Editing a nanobody against a Sphingomonas DUF4402 domain-containing protein

Target sequence: MKMFARLFICVSATLMPAAVMAQTSASGTGSLTVIQPLTITKNADLQFGSVVRPVSAAGAVAVAVTGARTVTGDIQALASGDTPQAARFTISGEGGHALSVTIPASFTLANGAQSLVVTTTNNLTGALSAQTLSGTAGGAGTLDVRVGGTVALATTTPAGLYTGAFTVSTAYN

Starting nanobody (VHH): QVQLVESGGGLVQAGGSLRLSCAASGFTISNVLMYWYRQAPGKEREWVAAIIPPGDIKEYADSVKGRFTISRDNAKNTVYLQMNSLKPEDTAVYYCYVLWPEEYWGQGTQVTVSA

Here is the predicted structure of the unmutated complex.
Amino acid sequence: MKMFARLFICVSATLMPAAVMAQTSASGTGSLTVIQPLTITKNADLQFGSVVRPVSAAGAVAVAVTGARTVTGDIQALASGDTPQAARFTISGEGGHALSVTIPASFTLANGAQSLVVTTTNNLTGALSAQTLSGTAGGAGTLDVRVGGTVALATTTPAGLYTGAFTVSTAYN
Amino acid sequence: QVQLVESGGGLVQAGGSLRLSCAASGFTISNVLMYWYRQAPGKEREWVAAIIPPGDIKEYADSVKGRFTISRDNAKNTVYLQMNSLKPEDTAVYYCYVLWPEEYWGQGTQVTVSA
Repeated sequence: MKMFARLFICVSATLMPAAVMAQTSASGTGSLTVIQPLTITKNADLQFGSVVRPVSAAGAVAVAVTGARTVTGDIQALASGDTPQAARFTISGEGGHALSVTIPASFTLANGAQSLVVTTTNNLTGALSAQTLSGTAGGAGTLDVRVGGTVALATTTPAGLYTGAFTVSTAYN
Repeated sequence: QVQLVESGGGLVQAGGSLRLSCAASGFTISNVLMYWYRQAPGKEREWVAAIIPPGDIKEYADSVKGRFTISRDNAKNTVYLQMNSLKPEDTAVYYCYVLWPEEYWGQGTQVTVSA
């Protein structure tokens, strides 16, 4: 009786625990709010009209934010020529959004080497840095800006046309 | 609120001097035409002096030229009227006045010059 030993090659398969591919996940969301850009449209320039220089009593010419002109001293205001008016601007943007408005406190009118100073006034209530557009978010909003001014004339102020520029600026808060 | 408050009035003998002050609030005076007016008893209010920007040009009524001097101190937001060689005819209530952009008057200060 012959016993045949068969050679068993034991391949040891190490059972590594299969990494269970338990997927863990969380969902995120993205968001973006898009608002309308600010724009400024000039509707009218500041016009003082025509006046006769004072003869013996220095005076001022004032244009209110309503466009009404007043004079002092012996200045004679003329009804002819340019109609007195306040400057007018429309700011447009995102409804109900907060904004800052910048209006120079003064600016210069020039006639060659001669100059006059305009001191400005405006129609805005509260701080210029704390304004609000009309309407509500998701819609259009506006802000009406009116700029008046006052300019002084001496009895010696040279006659002629005095012109100058000023800038109204705005930014979202 | 714009306010003008005059001070420095009083009783003085002829040939004497007074300095009036006008303290402004609610605006900055530096680029604004500022006036002194006066009103004698039974008379209309009359212009006395003006200080005119730019360059602070000074103009005076003929009756006060050479005797009165207008000035301002922008740091104090105050206008002055130095009145020298005072005469009995200078007796009046003196007012500070501005157009910016509306008219504003102070309450006035009494100046009385005795003979």

The site on this DUF4402 protein was rich in alanine and threonine and was uncharged. It included target strand residues A60, A62, T70, V117, T119, T121, T150 and A152, with loops at S56–A58, T72–G73 and A154–T156. Numbering ran sequentially along each chain, without an antibody scheme. All structures and outcomes were computed, with each change judged from its predicted interface, and nothing was measured. Each candidate was compared with the best design so far, called the parent sequence.

The first candidate carried L33A in CDR1 and P101N in CDR3, and predicted binding improved. Binder L33 had packed against target G59, A60 and A152, whereas alanine only grazed A152. N101 kept the proline's contact with target T121. Binder Y35 gave up hydrogen bonds to target A58 and T72 and formed one to the G59 backbone. The smaller residue at 33 may have let the surfaces settle differently, though neither edit was tested alone. This became the parent sequence.

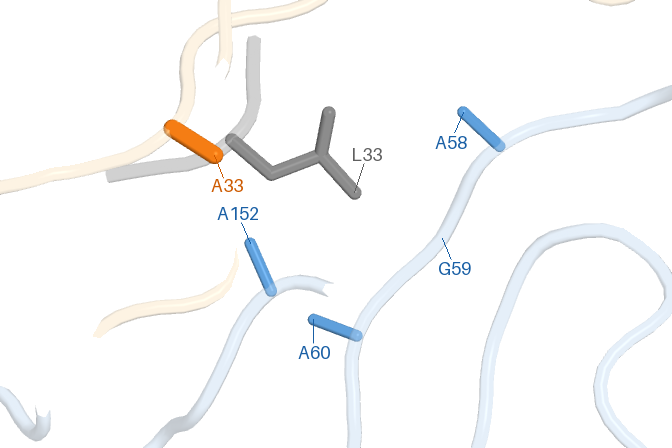
L33A beside target A58, G59, A60 and A152, with the old side chain gray, the new one orange and the target blue. Each close-up shows one of several predicted models, with close polar atoms joined by dashes; the text follows the consensus of the predictions, so the two can differ.

The next candidate paired P54Y in CDR2 with W100L in CDR3, and the predicted consequence was a loss of binding. Binder P54 had touched target S115 and V117, but the tyrosine reached only V117. W100's backbone hydrogen bond to target T150 disappeared, and the leucine made only glancing contacts. Gains elsewhere, including binder Y97 on target T72, apparently did not compensate. The parent sequence stayed.

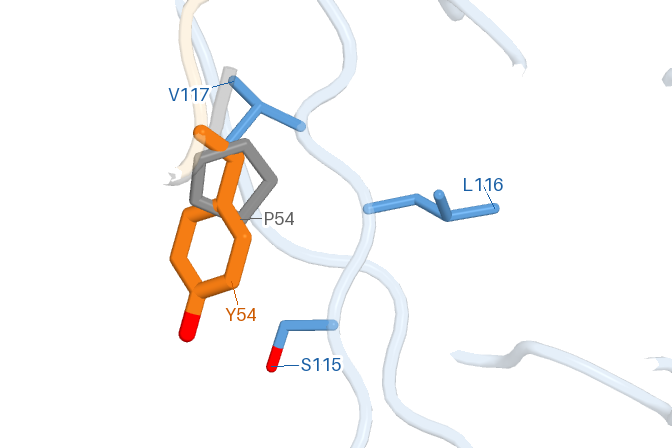
P54Y with target S115, L116 and V117.

For the candidate with P54F and E59S, both in CDR2, predicted affinity fell sharply. No reliable complex emerged, so there were no new contacts to read. Binder E59 had packed on target A154 and T155 and hydrogen-bonded to both the backbone and side chain of T155. Serine was probably too short to do this, although the phenylalanine could also have contributed.

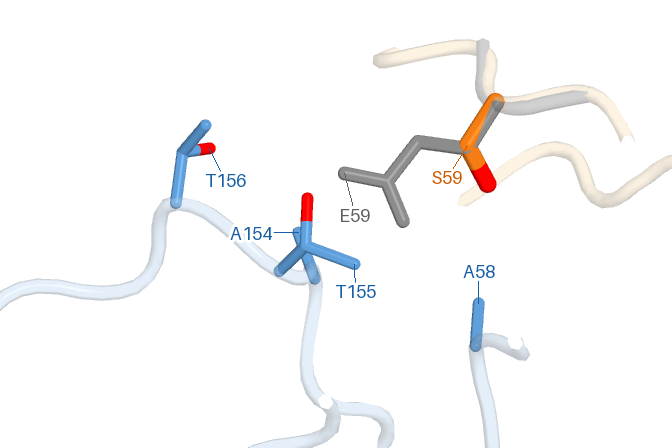
E59S laid onto the parent's pose, with target A58, A154, T155 and T156.

Within CDR2, P53N together with P54Y increased the predicted affinity. N53 gave up the proline's packing on target V117 and barely met the surface. This time Y54 lay against target L116, V117 and A152 and hydrogen-bonded to the A152 backbone, while framework W47 gained a bond to the target A58 backbone. Since the tyrosine had done less beside P53, removing that rigid neighbor plausibly let the ring settle. Both edits were carried forward.

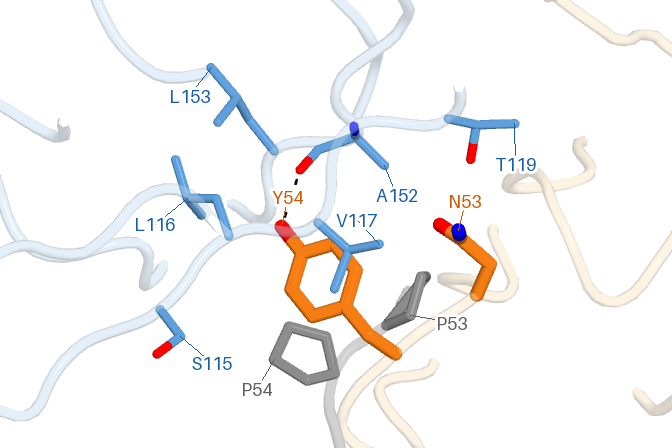
P53N and P54Y with target S115, L116, V117, T119, A152 and L153.

Once I52F and N53K were introduced in CDR2, the modelled interaction weakened greatly. F52 extended the isoleucine's contact with target A152 to L153 and A154, and K53 reached target S106 and V117. However, binder Y54 lost its L116 packing and its bond to A152, and W47 lost its bond to A58. The bulkier pair seemed to gain contacts by displacing more useful ones, and was dropped.

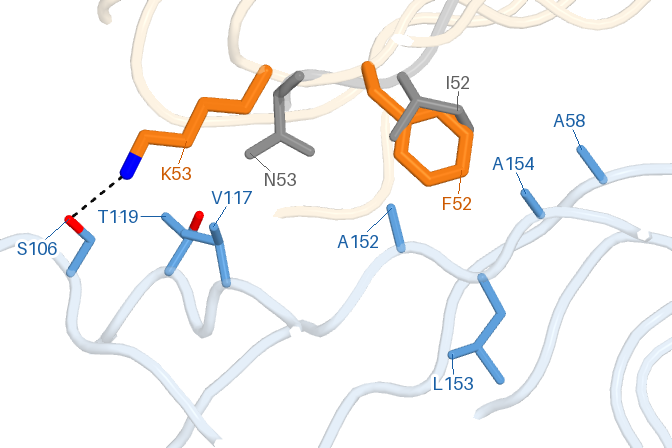
I52F and N53K with target S106, V117, A152, L153 and A154.

After N31L and Y35D in CDR1, predicted binding was much reduced, and the binder could not be placed with confidence. N31 had bonded to target T119 through its backbone, which leucine could in principle also do. Y35 had packed on target G59 and bonded to its backbone. Aspartate would lack that reach and put a charge against a largely nonpolar patch.

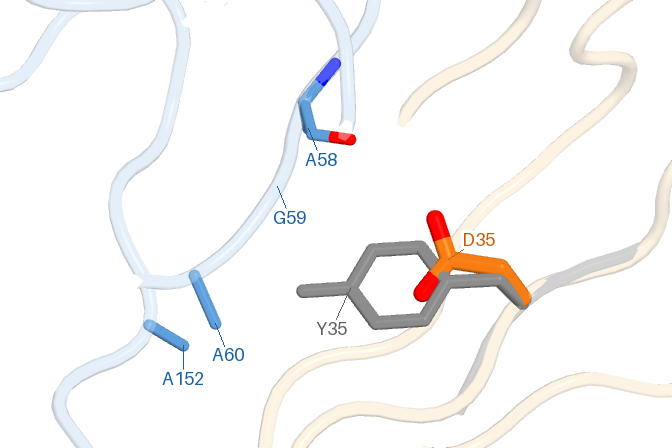
Y35D laid onto the parent's pose, with target A58, G59, A60 and A152.

Y35M in CDR1 with W100E in CDR3 produced a large predicted loss. Methionine packed on target A58 and G59 but had no hydroxyl to preserve the tyrosine's hydrogen bond. Binder W100 had packed on target T121 and bonded to T150, whereas glutamate merely brushed T119. The W47 bond to target A58 also went. Nonpolar packing apparently could not make up for these losses.

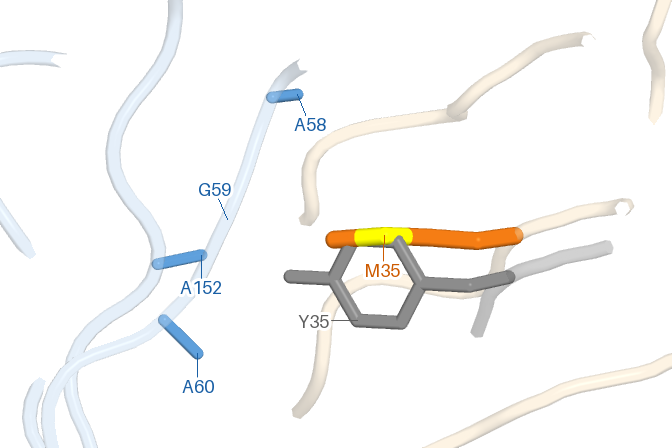
Y35M with target A58, G59, A60 and A152.

For the candidate with E59R in CDR2 and L99S in CDR3, expected affinity dropped steeply, leaving no dependable pose. Arginine, a hydrogen-bond donor, could not accept bonds from target T155 as glutamate could. Serine removed most of a side chain that had covered target A60, A62, T70 and T72. Either change might have been enough.

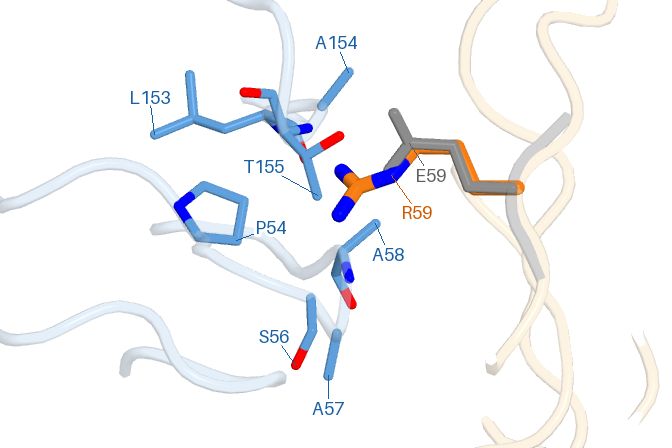
E59R laid onto the parent's pose, with target S56, A57, A58, A154 and T155.

Within the binder, A50K in CDR2 and Y97F in CDR3 greatly decreased predicted affinity, and the model found no convincing arrangement. A50 had sat at the edge of contact with target A58, perhaps with little room for a long, charged lysine. Phenylalanine retained the ring that Y97 had rested on target T72. That made the lysine the likelier cause, without clearing the lost hydroxyl.

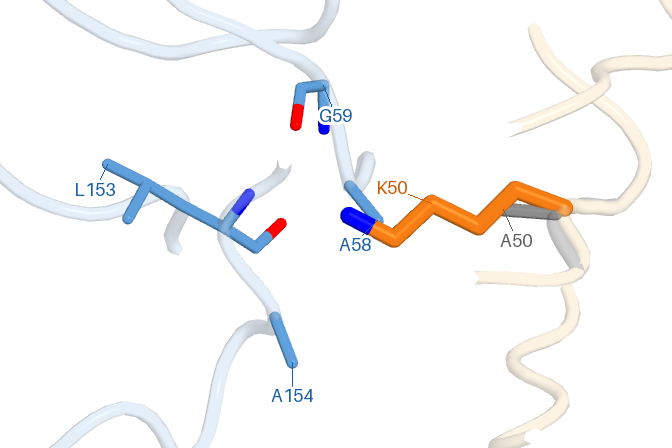
A50K laid onto the parent's pose, with target A58, G59, L153 and A154.

Once Y97S and L99Q entered CDR3, the computed interaction weakened severely, again without a trustworthy pose. Both original residues had packed on target T72, and L99 also on A60, A62 and T70. Polar replacements probably covered this methyl-rich patch poorly, consistent with the earlier candidate containing L99S.

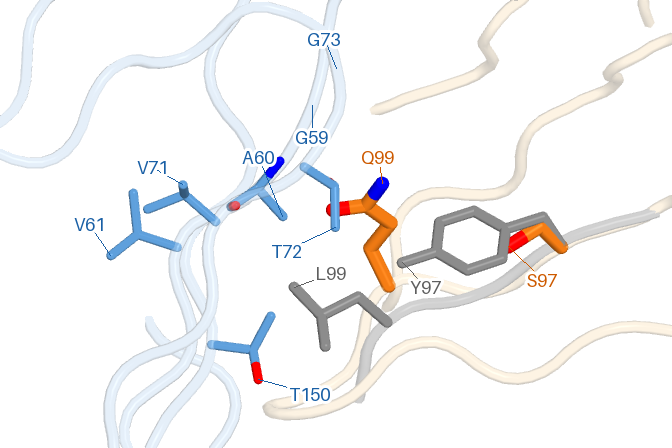
Y97S and L99Q laid onto the parent's pose, with target A60, V71, T72 and T150.

After W100Y and N101G in CDR3, predicted binding was about unchanged. Y100 kept the tryptophan's packing on target T121 and added T119. G101 lost the asparagine's T121 contact but took over the backbone hydrogen bond to target T150 from position 100. The loop seemed able to redistribute its contacts at little cost. The parent sequence was retained.

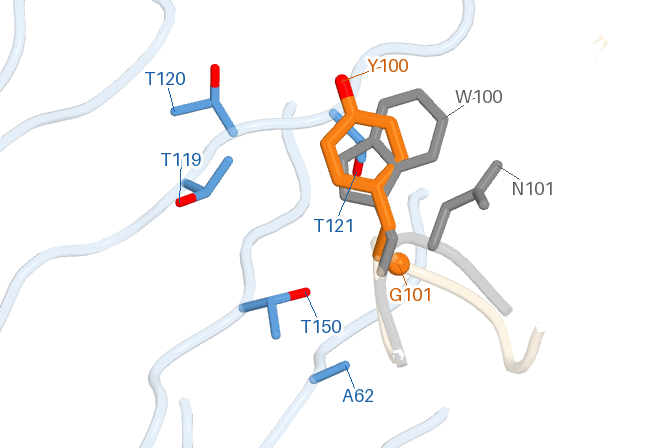
W100Y and N101G with target A62, T119, T121 and T150.

Y35N in CDR1 with Y54S in CDR2 brought a heavy predicted loss and no credible complex. Binder Y35 had engaged target G59, and Y54 the patch at L116, V117 and A152. Both replacements could form hydrogen bonds, but they presumably lacked the length and flat surface to pack while reaching the target backbone.

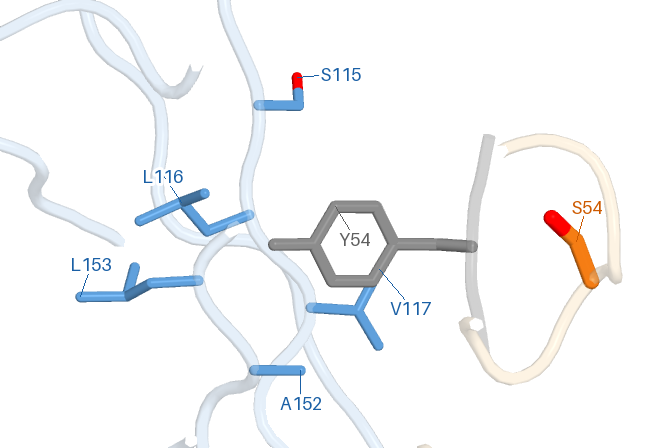
Y54S laid onto the parent's pose, with target S115, L116, V117 and A152.

For the candidate pairing Y35N with Y54L, predicted affinity also fell far below that of the parent sequence, with the placement unresolved. Leucine offered nonpolar bulk for target L116 and V117 but no hydroxyl for A152. Because this candidate and the preceding one shared Y35N, they could not show how much position 54 mattered by itself.

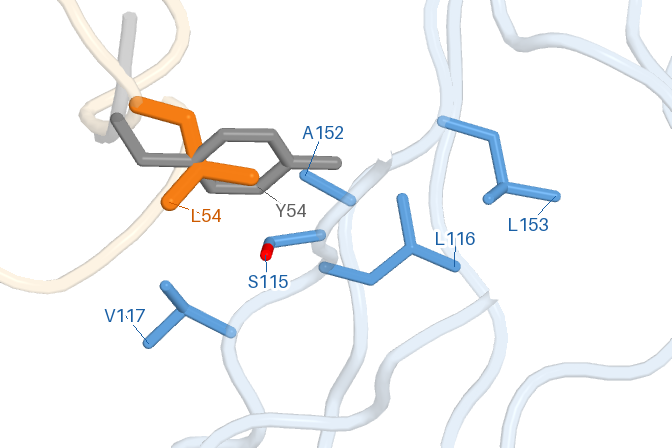
Y54L laid onto the parent's pose, with target S115, L116, V117 and A152.

Within CDR3, L99I and W100L increased the predicted affinity. I99 kept the leucine's packing on target A62 and T70, released A60 and T72, and took over the backbone bond to T150. L100 touched the target only lightly. Binder N101 gained packing on target A64 and a bond to the V65 backbone, and I52 regained target A154, though W47 lost its bond to A58. W100L had earlier accompanied a loss when the T150 bond vanished, so preserving that bond may have made the smaller residue acceptable. This became the parent sequence.

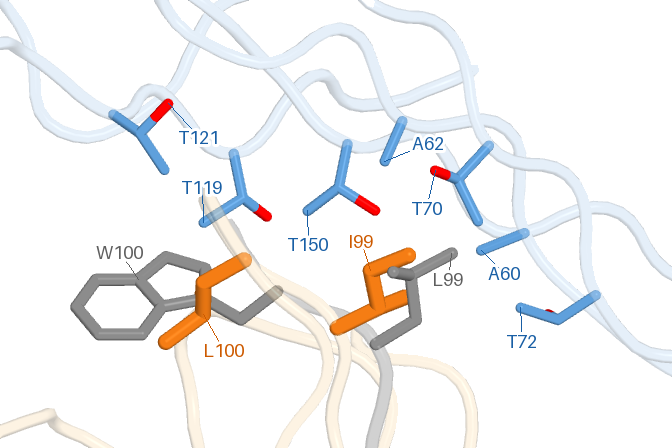
L99I and W100L with target A60, A62, T70, T72, T121 and T150.

Once I52V and E59H were introduced in CDR2, the modelled interaction became far weaker, and no firm pose remained. Valine shortened a side chain that had spanned target A152 and A154. Histidine probably could not reproduce the glutamate's hydrogen-bond geometry at target T155, a difficulty shared with serine and arginine.

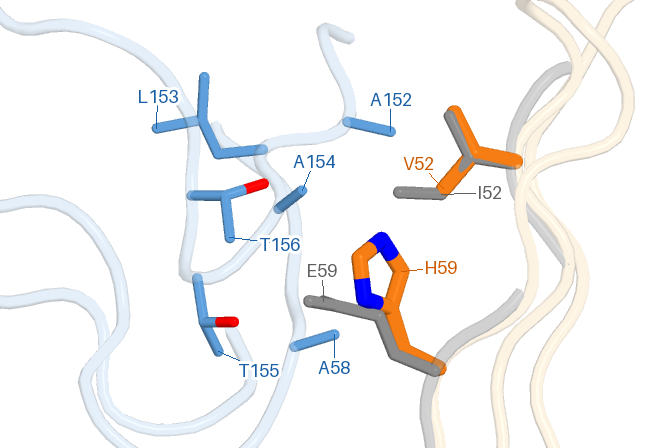
I52V and E59H laid onto the parent's pose, with target A58, A152, A154 and T155.

After I52T in CDR2 and Y97R in CDR3, predicted binding was sharply reduced, with no well-supported complex. Threonine put a hydroxyl where isoleucine had met target A152 and A154, and arginine replaced the ring on target T72 with a flexible, charged chain. Both plausibly suited the surface less well, and neither was kept.

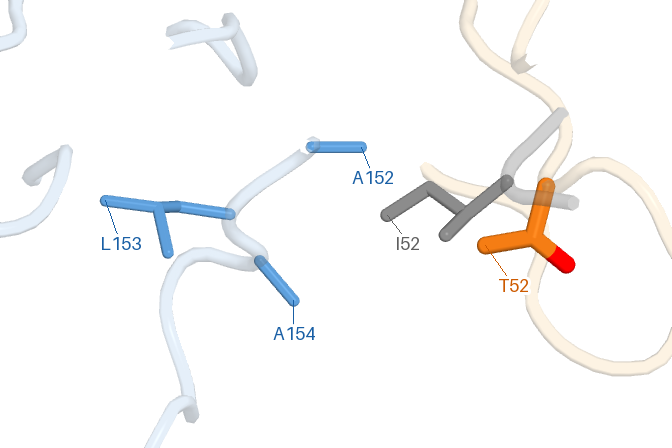
I52T laid onto the parent's pose, with target A152, L153 and A154.

The best design overall carried L33A, P53N, P54Y, L99I, W100L and P101N. Its predicted binding was far better than that of the starting nanobody, and its interface was modelled with confidence.

Final sequence: QVQLVESGGGLVQAGGSLRLSCAASGFTISNVAMYWYRQAPGKEREWVAAIINYGDIKEYADSVKGRFTISRDNAKNTVYLQMNSLKPEDTAVYYCYVILNEEYWGQGTQVTVSA

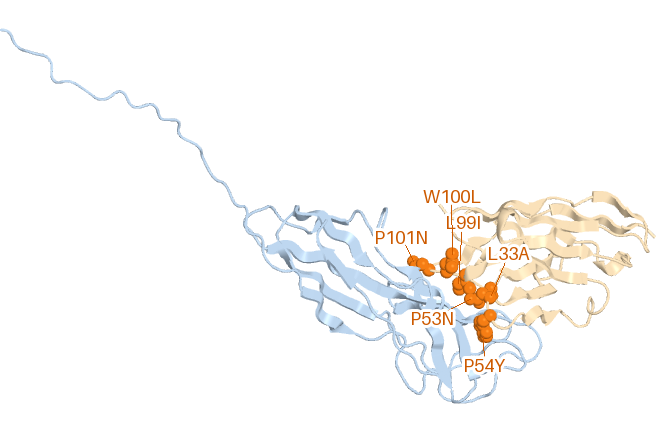
The whole final complex, with the target pale blue, the binder pale orange and the changed side chains as orange spheres.

The predictions favored a binder that combined close nonpolar packing with hydrogen bonds to the target's exposed backbone. Tyrosines did both at binder position 35, against target G59, and at 54, against L116, V117 and A152, the latter when preceded by asparagine. Glutamate at 59 held target T155. Isoleucines at 52 and 99 covered target A152 and A154, and A62 and T70, respectively, while W47 lay on target S56–A58 and Y97 on T72. CDR3 did best with a backbone bond to target T150 and with N101 reaching V65, and it did not need tryptophan at 100. Alanine was sufficient at 33.

The predictions disfavored candidates that replaced Y35, I52, E59 or Y97, made position 99 polar, crowded positions 50 and 53 with lysine, or added other charges against this uncharged site. Since every edit came with a partner, these preferences were inferred from pairs and remained uncertain for any single residue.